Biochemist: How does a small protein grip a surface that mixes exposed aromatic rings and loop backbone with both positive and negative charges? That is the problem posed by this site on a DUF1801 domain-containing protein from Rhodobacterales.

The target sequence is: MIAFAGHDAYLATRPAAQQVALSDLRTRIARIIPQAEEVISYAMPGFRLGRRVIAGYAGFARNCGYYPHSGKILPQFAAELTAAGFRFTPGALQFTPDHPIPDDLLARLIAARLAEADAHP

The starting minibinder is: SLFKKYLKWLDKKGYSKKFKKKLKKFFHDMYGGDDVDVDDDVDVDEVNVSPEEAELMVPIVEQFLKSIQ

Folding the sequences together gives this model.
Amino acid sequence: MIAFAGHDAYLATRPAAQQVALSDLRTRIARIIPQAEEVISYAMPGFRLGRRVIAGYAGFARNCGYYPHSGKILPQFAAELTAAGFRFTPGALQFTPDHPIPDDLLARLIAARLAEADAHP
Amino acid sequence: SLFKKYLKWLDKKGYSKKFKKKLKKFFHDMYGGDDVDVDDDVDVDEVNVSPEEAELMVPIVEQFLKSIQ
């Protein structure tokens, strides 16, 4: 099986509703961290700063996922995520095209991951 | 640690040696963060994962995470 060449190639394989939702998320992440390099990691789209992947996304059969590439980020937001109706594990935040991650929350999730990375140069 | 719990759980599963290596690296990179406390059991230079394998690996990791809730 051939690995994806990039985010465009990955997104082209997704159902139409997921393509829209994930393309929107891709654009919002790129706006928050414009210096990040787009990469494919574990066959899933990601954003890398230096040696670290700091954000990623993927689409699956029943939902989409946001991945901070750390199990220490999402637990910090557990009360807010639960109150907003999101399901999550320590390393994966689930969302759907009908229930996207709000802009303010996304920015704070990325900021928390960046702070973690800065603490471990 | 969570990673060590994962490794013990994974050893009880009947996956091939090669696929277990991919699952260990995947979990380390996706859930380990920038912590350096997991080093000797993650001996991978580069691990290629196909789209088909990635679709299997995510639910496997999530199965583990649910098992420790």
């Amino acid at each position: 099986m051939i690995a994806f060449a990039g985010h465009d190639a990955y997104l082209a394989t997704r159902p139409a509703a997921q393509q829209v939702a994930l393309s929107d998320l891709r654009t919002r992440i790129a706006r928050i961290i414009p210096q990040a390099e787009e990469v494919i990691s574990y066959a899933m789209p990601g954003f890398r700063l230096g040696r670290r992947v700091i954000a990623g996304y993927a689409g699956f059969a029943r939902n989409c996922g946001y991945y901070p590439h750390s199990g220490k980020i999402l637990p910090q937001f557990a009360a807010e995520l639960t109150a907003a109706g999101f399901r999550f594990t320590p390393g994966a935040l689930q969302f759907t095209p009908d229930h996207p991650i709000p802009d303010d929350l996304l920015a704070r999730l990325i900021a928390a991951r960046l702070a973690e990375a800065d603490a471990h140069p | 640690s969570l990673f060590k719990k994962y490794l013990k759980w994974l050893d009880k599963k009947g996956y091939s040696k090669k696929f277990k290596k991919k699952l260990k690296k995947f979990f380390h990179d996706m859930y380990g963060g920038d912590d350096v406390d997991v080093d000797d059991d993650v001996d991978v230079d580069e691990v290629n994962v196909s789209p088909e394998e990635a679709e299997l690996m995510v639910p496997i990791v999530e199965q583990f995470l649910k098992s420790i809730q």

Structural biologist: The starting model sets the binder's second helix against target Y42 and the loops around H69 and P90. The following binder loop reaches a charged patch, and the third helix passes target F60 and T89. All structures and binding effects here are computed estimates, with no experimental test.

Biochemist: The first round combines D29V and Y31F in the second helix. What happens?

Structural biologist: Predicted affinity falls. V29 still touches target Y42 and gains a backbone hydrogen bond to H69, but loses aspartate's hydrogen bond to Y42. F31 keeps target G91 while giving up P90 and the backbone bond to G71. Either mutation could be responsible, and the starting sequence remains the working design.

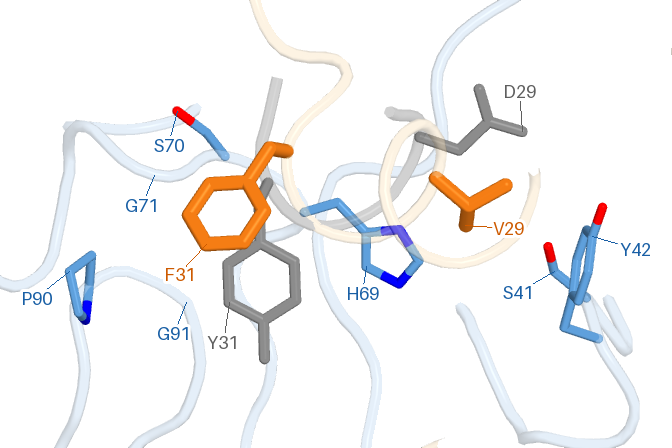
D29V and Y31F near target Y42, H69 and G91, with old side chains gray, new ones orange and target residues blue. In every panel, a dashed line is a polar contact in that particular model; some don't hold up in repeat predictions, and the text doesn't count them.

Biochemist: What about E62Y, in the third helix?

Structural biologist: It is strongly disfavored by the calculation. The glutamate only grazes target Q94, yet with tyrosine the complex has no reliable arrangement. The ring may be hard to accommodate, but so light a contact does not explain the size of the effect.

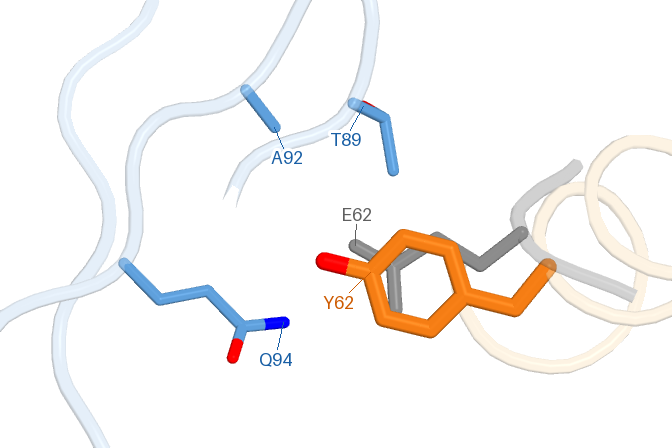
E62Y near target T89, A92 and Q94, with the variant laid onto the earlier design's pose.

Biochemist: And E52Y with K66Q, in the same helix?

Structural biologist: The pair outperforms in silico, and both enter the working design. Binder E52 only brushed target M1, and neither Y52 nor either residue at 66 makes a lasting contact. Binder K25 even stops resting against target Y42, so the contacts leave this gain unexplained.

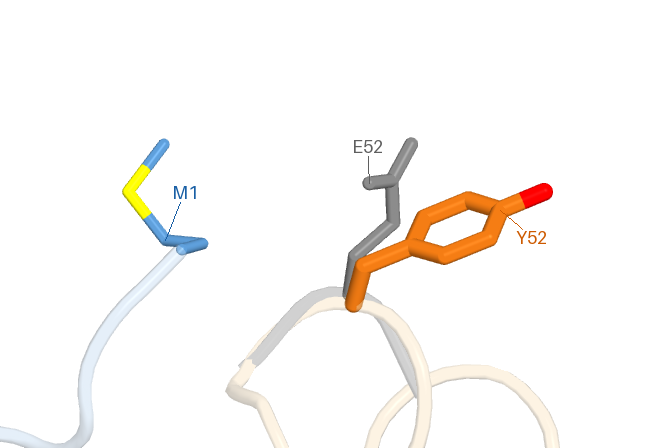
E52Y and target M1.

Biochemist: Back in the second helix, how do M30N and Y31T fare?

Structural biologist: They are predicted to weaken binding greatly, and the binder can no longer be placed with confidence. M30 lay against target Y67 and H69, while Y31 covered P90 and G91 and hydrogen-bonded to T89. Short polar side chains probably cannot fill that space, though their separate effects are unknown.

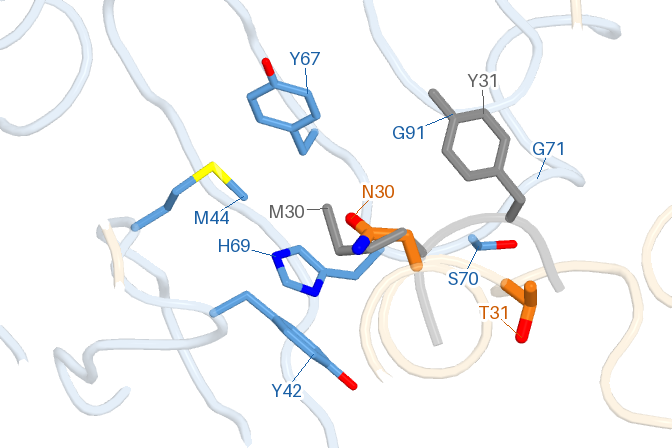
M30N and Y31T near target Y67, H69 and G91, with the variant laid onto the earlier design's pose.

Biochemist: What does D35H do in the loop after that helix?

Structural biologist: Predicted affinity falls sharply. The aspartate touches target H120, whereas histidine finds no stable partner. Although D35 sits near the like charge of target E116, it paired with K72 in the starting model, so its negative charge may be useful on balance.

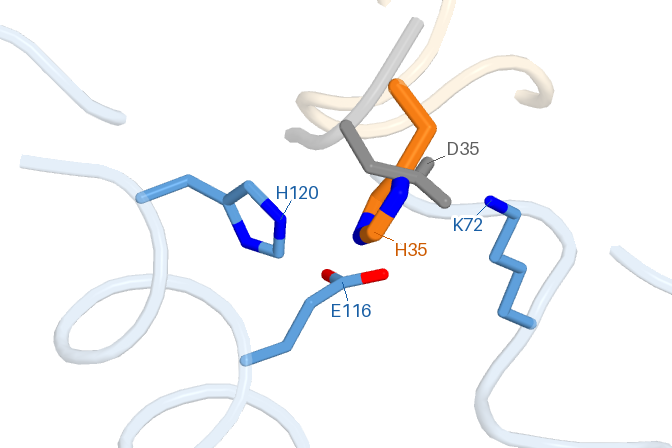
D35H near target K72, E116 and H120.

Biochemist: Next come D34E and D35R in the loop, with E55V in the third helix.

Structural biologist: That combination underperforms badly in silico, with no dependable docking arrangement. Binder D34 formed salt bridges with target R52 and R113, as E55 did with R14. Lengthening one acid, reversing its neighbor's charge and removing another could each upset the charge pairing.

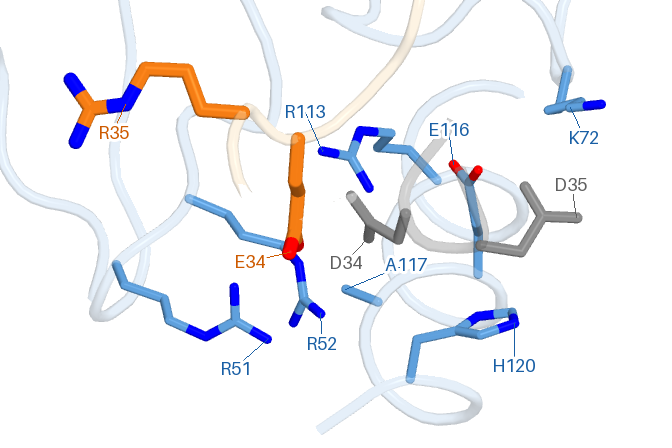
D34E and D35R near target R52, K72, R113 and E116, with the variant laid onto the earlier design's pose.

Biochemist: What about M30F alone?

Structural biologist: It is predicted to strengthen binding and joins the working design. Phenylalanine gives up a backbone bond to target S70, but keeps methionine's contacts with Y67 and H69 and also reaches Y42 and M44. A broad, rigid ring seems to fill this largely aromatic patch better than a flexible chain does.

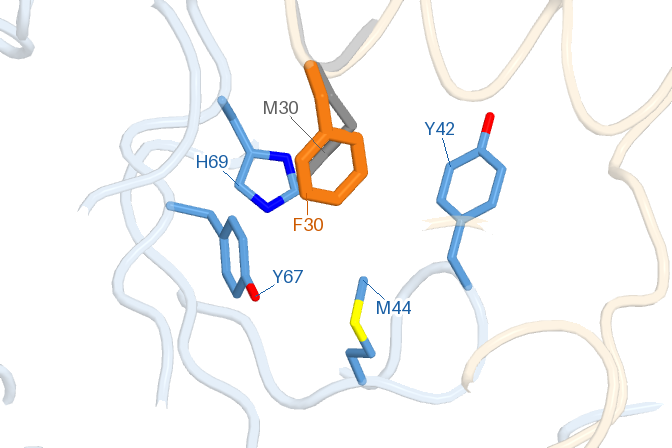
M30F among target Y42, M44, Y67 and H69.

Biochemist: And D29I next door?

Structural biologist: The calculation heavily disfavors it. Like valine, isoleucine touches target Y42 and makes a backbone bond to H69, but its side chain cannot hydrogen-bond to Y42. Binder G32 also loses its backbone bond to target G71. Nonpolar contact appears to be a poor substitute for aspartate's polar one.

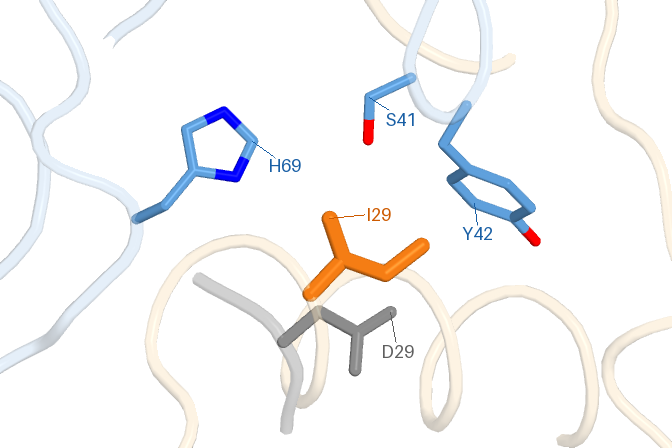
D29I near target S41, Y42 and H69.

Biochemist: The next round has F26Y in the second helix, plus A54L and L65F in the third.

Structural biologist: Predicted affinity rises, and all three are carried forward. A54 scarcely reached the target, whereas leucine nestles against M44 and F60. F65 adds target P90 to leucine's contact with T89. Y26 keeps target Y42 but leaves M44, and binder E55 loses its salt bridge to target R14. Fuller nonpolar packing plausibly outweighs those losses, though no single mutation can take the credit.

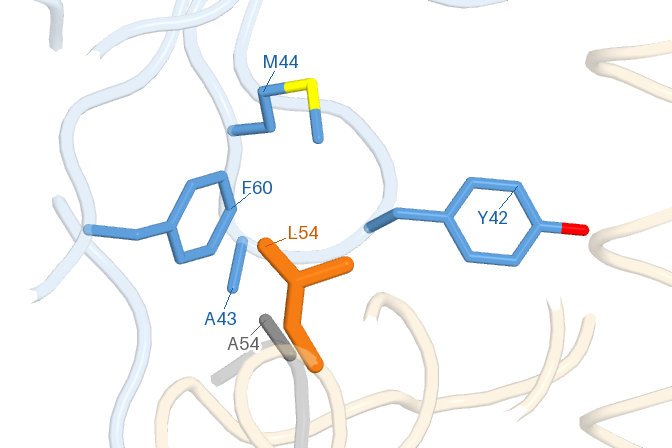
A54L near target Y42, A43, M44 and F60.

Biochemist: How does K25W, in the second helix, do with D35Q?

Structural biologist: Together they are predicted to be very harmful. Tryptophan lies against target Y42, but the backbone hydrogen bond from position 25 disappears, as does binder Y26's contact there. Glutamine still touches target K72 but cannot form the salt bridge that D35 has in the working design. That fits a need for charge at 35, although W25 may contribute.

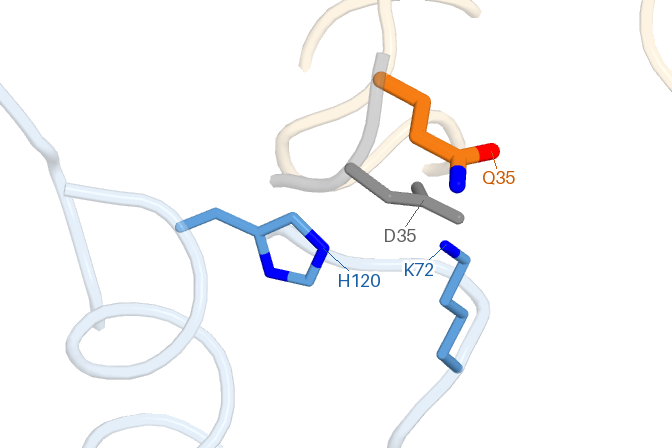
D35Q near target K72 and H120.

Biochemist: What about S50L, just before the third helix?

Structural biologist: It is predicted to be harmless, with no clear benefit. Serine and leucine both merely skim target M1 and A43, so the extra bulk seems to find little to bury. Binder F30 gains a backbone bond to target G71, but the working design keeps serine.

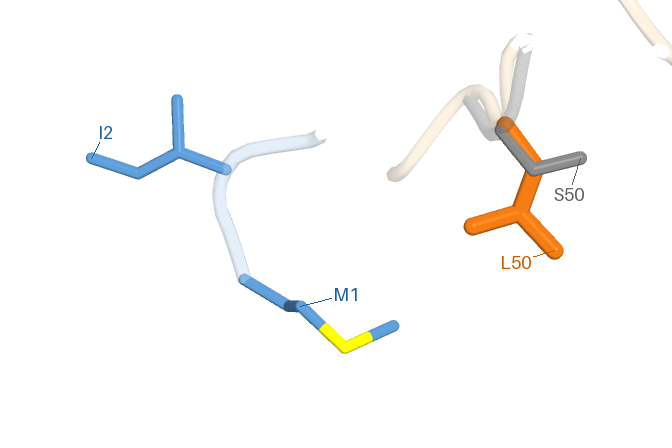
S50L near target M1 and I2.

Biochemist: Then Y26W, with the loop mutations D34Q and V47L?

Structural biologist: Predicted affinity drops steeply. W26 adds target Y67 to its Y42 contact, but L47 loses valine's hold on Y42. Q34 forfeits the salt bridges to target R52 and R113 and only brushes H120. Losing that charge is a plausible cause, though it is not isolated.

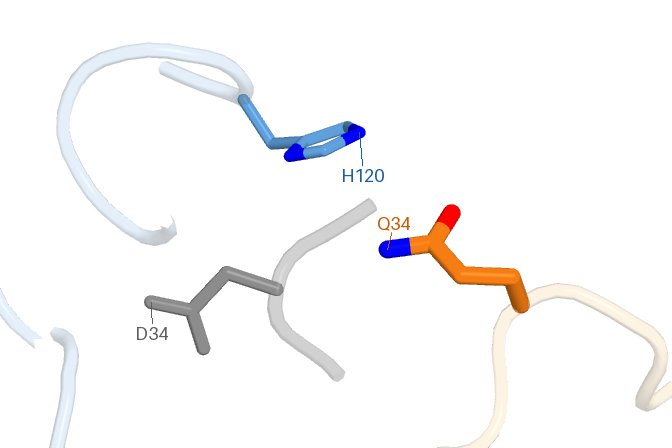
D34Q near target H120, with the old binder laid onto the new pose.

Biochemist: And F65N by itself?

Structural biologist: It underperforms by a wide margin in silico. Asparagine still touches target T89 but loses P90, and binder E62's hydrogen bond to target Q94 goes too. Proline offers a nonpolar face that presumably suits an aromatic ring better than a small amide.

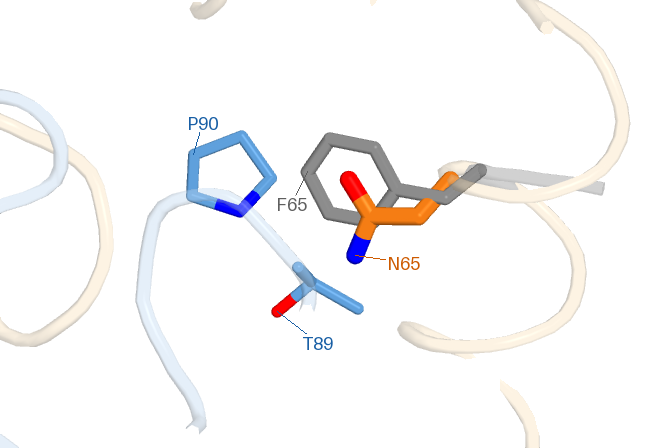
F65N beside target T89 and P90.

Biochemist: What if Y31H is paired with F65G?

Structural biologist: The pair is strongly disfavored by the calculation, and the binder's placement becomes uncertain. Both original rings rest on target T89 and P90. Shrinking one and removing the other probably uncovers that loop, and glycine may also loosen the binder's helix.

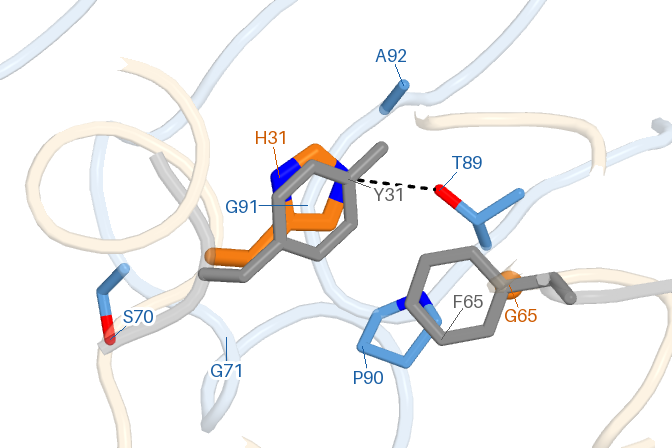
Y31H and F65G around target T89, P90 and G91.

Biochemist: How does D29E compare?

Structural biologist: It is predicted to weaken binding. The longer acid still touches target Y42, but its hydrogen bond moves to H69. Binder Y26 and V47 lose their Y42 contacts as well. Every replacement at 29 gives up the hydrogen bond to Y42, suggesting that aspartate's reach matters and charge alone is not enough.

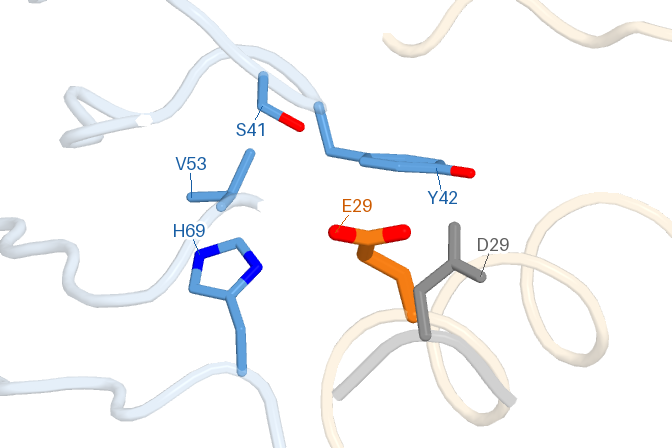
D29E near target Y42 and H69.

Biochemist: And D35E with N48E, both in loops?

Structural biologist: Predicted affinity is essentially unchanged, so neither is kept. E35 preserves the salt bridge to target K72 and the contact with H120, while E48 leans on target M1, which asparagine hardly reached. Unlike position 29, position 35 appears to accept either acid.

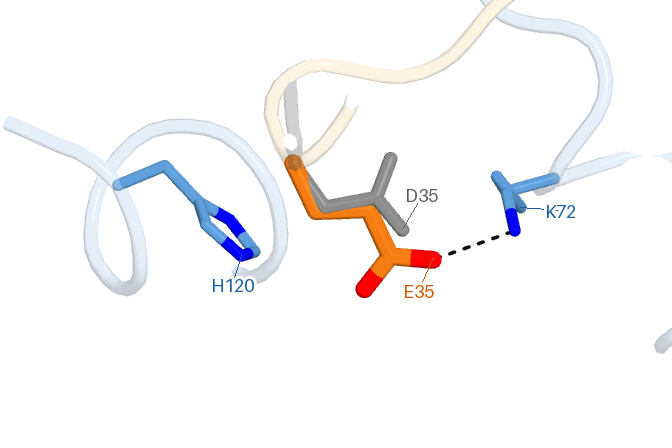
D35E near target K72 and H120.

Biochemist: What does Y31Q do?

Structural biologist: It is predicted to be severely harmful. Glutamine keeps a hydrogen bond to target T89 and adds one to the backbone of G91, but loses the ring's packing against T89 and P90. Binder D35 also parts from target K72. Hydrogen bonds apparently cannot replace tyrosine's flat surface.

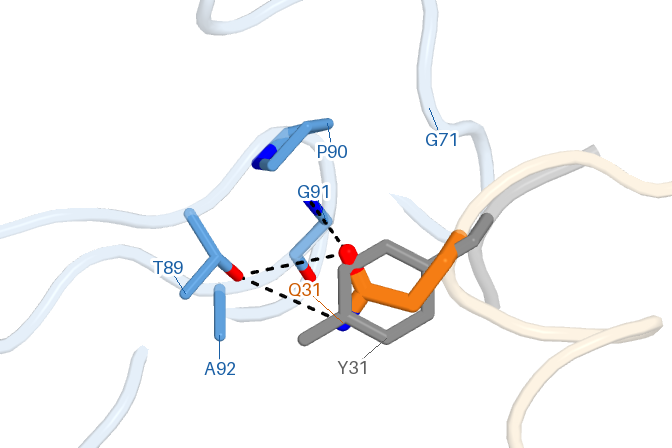
Y31Q near target T89, P90 and G91.

Biochemist: And Y31W together with G33K in the loop and L54M in the third helix?

Structural biologist: Predicted binding is much weaker. W31 keeps target G91 but trades T89 and P90 for H69 and S70. K33 finds no steady partner where glycine skirted target S70, K72 and E116. M54 exchanges target M44 and F60 for Y42 and A43. The blame cannot be divided, but a larger ring at 31 does not reproduce tyrosine's contacts here.

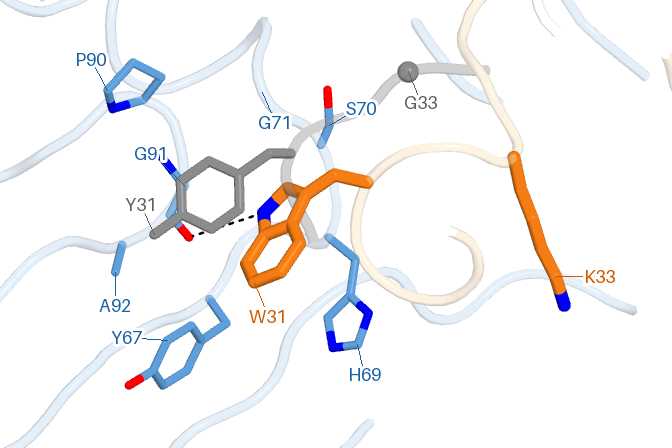
Y31W and G33K near target H69, S70, P90 and G91.

Biochemist: Which design comes out best overall?

Structural biologist: The working design carrying F26Y, M30F, E52Y, A54L, L65F and K66Q. It far outperforms the start in silico, and its interface is modeled with confidence.

Its sequence is: SLFKKYLKWLDKKGYSKKFKKKLKKYFHDFYGGDDVDVDDDVDVDEVNVSPYELELMVPIVEQFFQSIQ

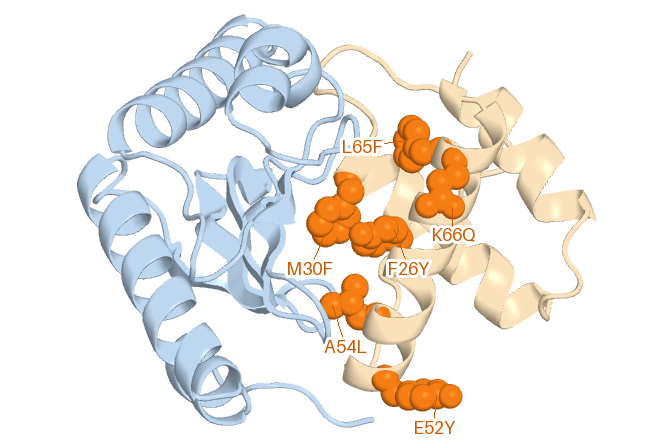
The final complex, with the target pale blue, the binder pale orange and side chains that differ from the start shown as orange spheres.

Biochemist: So what does this target want from a binder?

Structural biologist: The predictions favor well-fitted rings alongside precisely placed acids. Phenylalanine at binder position 30 spans target Y42, M44, Y67 and H69. Tyrosine at 31 and phenylalanine at 65 cover the target's T89 and P90. Leucine at 54, supported only as part of a combination, meets target M44 and F60.

Among the polar positions, they favor aspartate at 29 to hydrogen-bond with target Y42, aspartate at 34 facing target R52 and R113, and either acid at 35 for target K72. The evidence for 34 comes only from combined mutations. Binder position 50 appears more tolerant.

The calculations argue against small polar residues in place of the rings at 31 and 65, branched nonpolar residues or a longer acid at 29, loss of the loop's negative charges, and tyrosine in place of the binder's E62.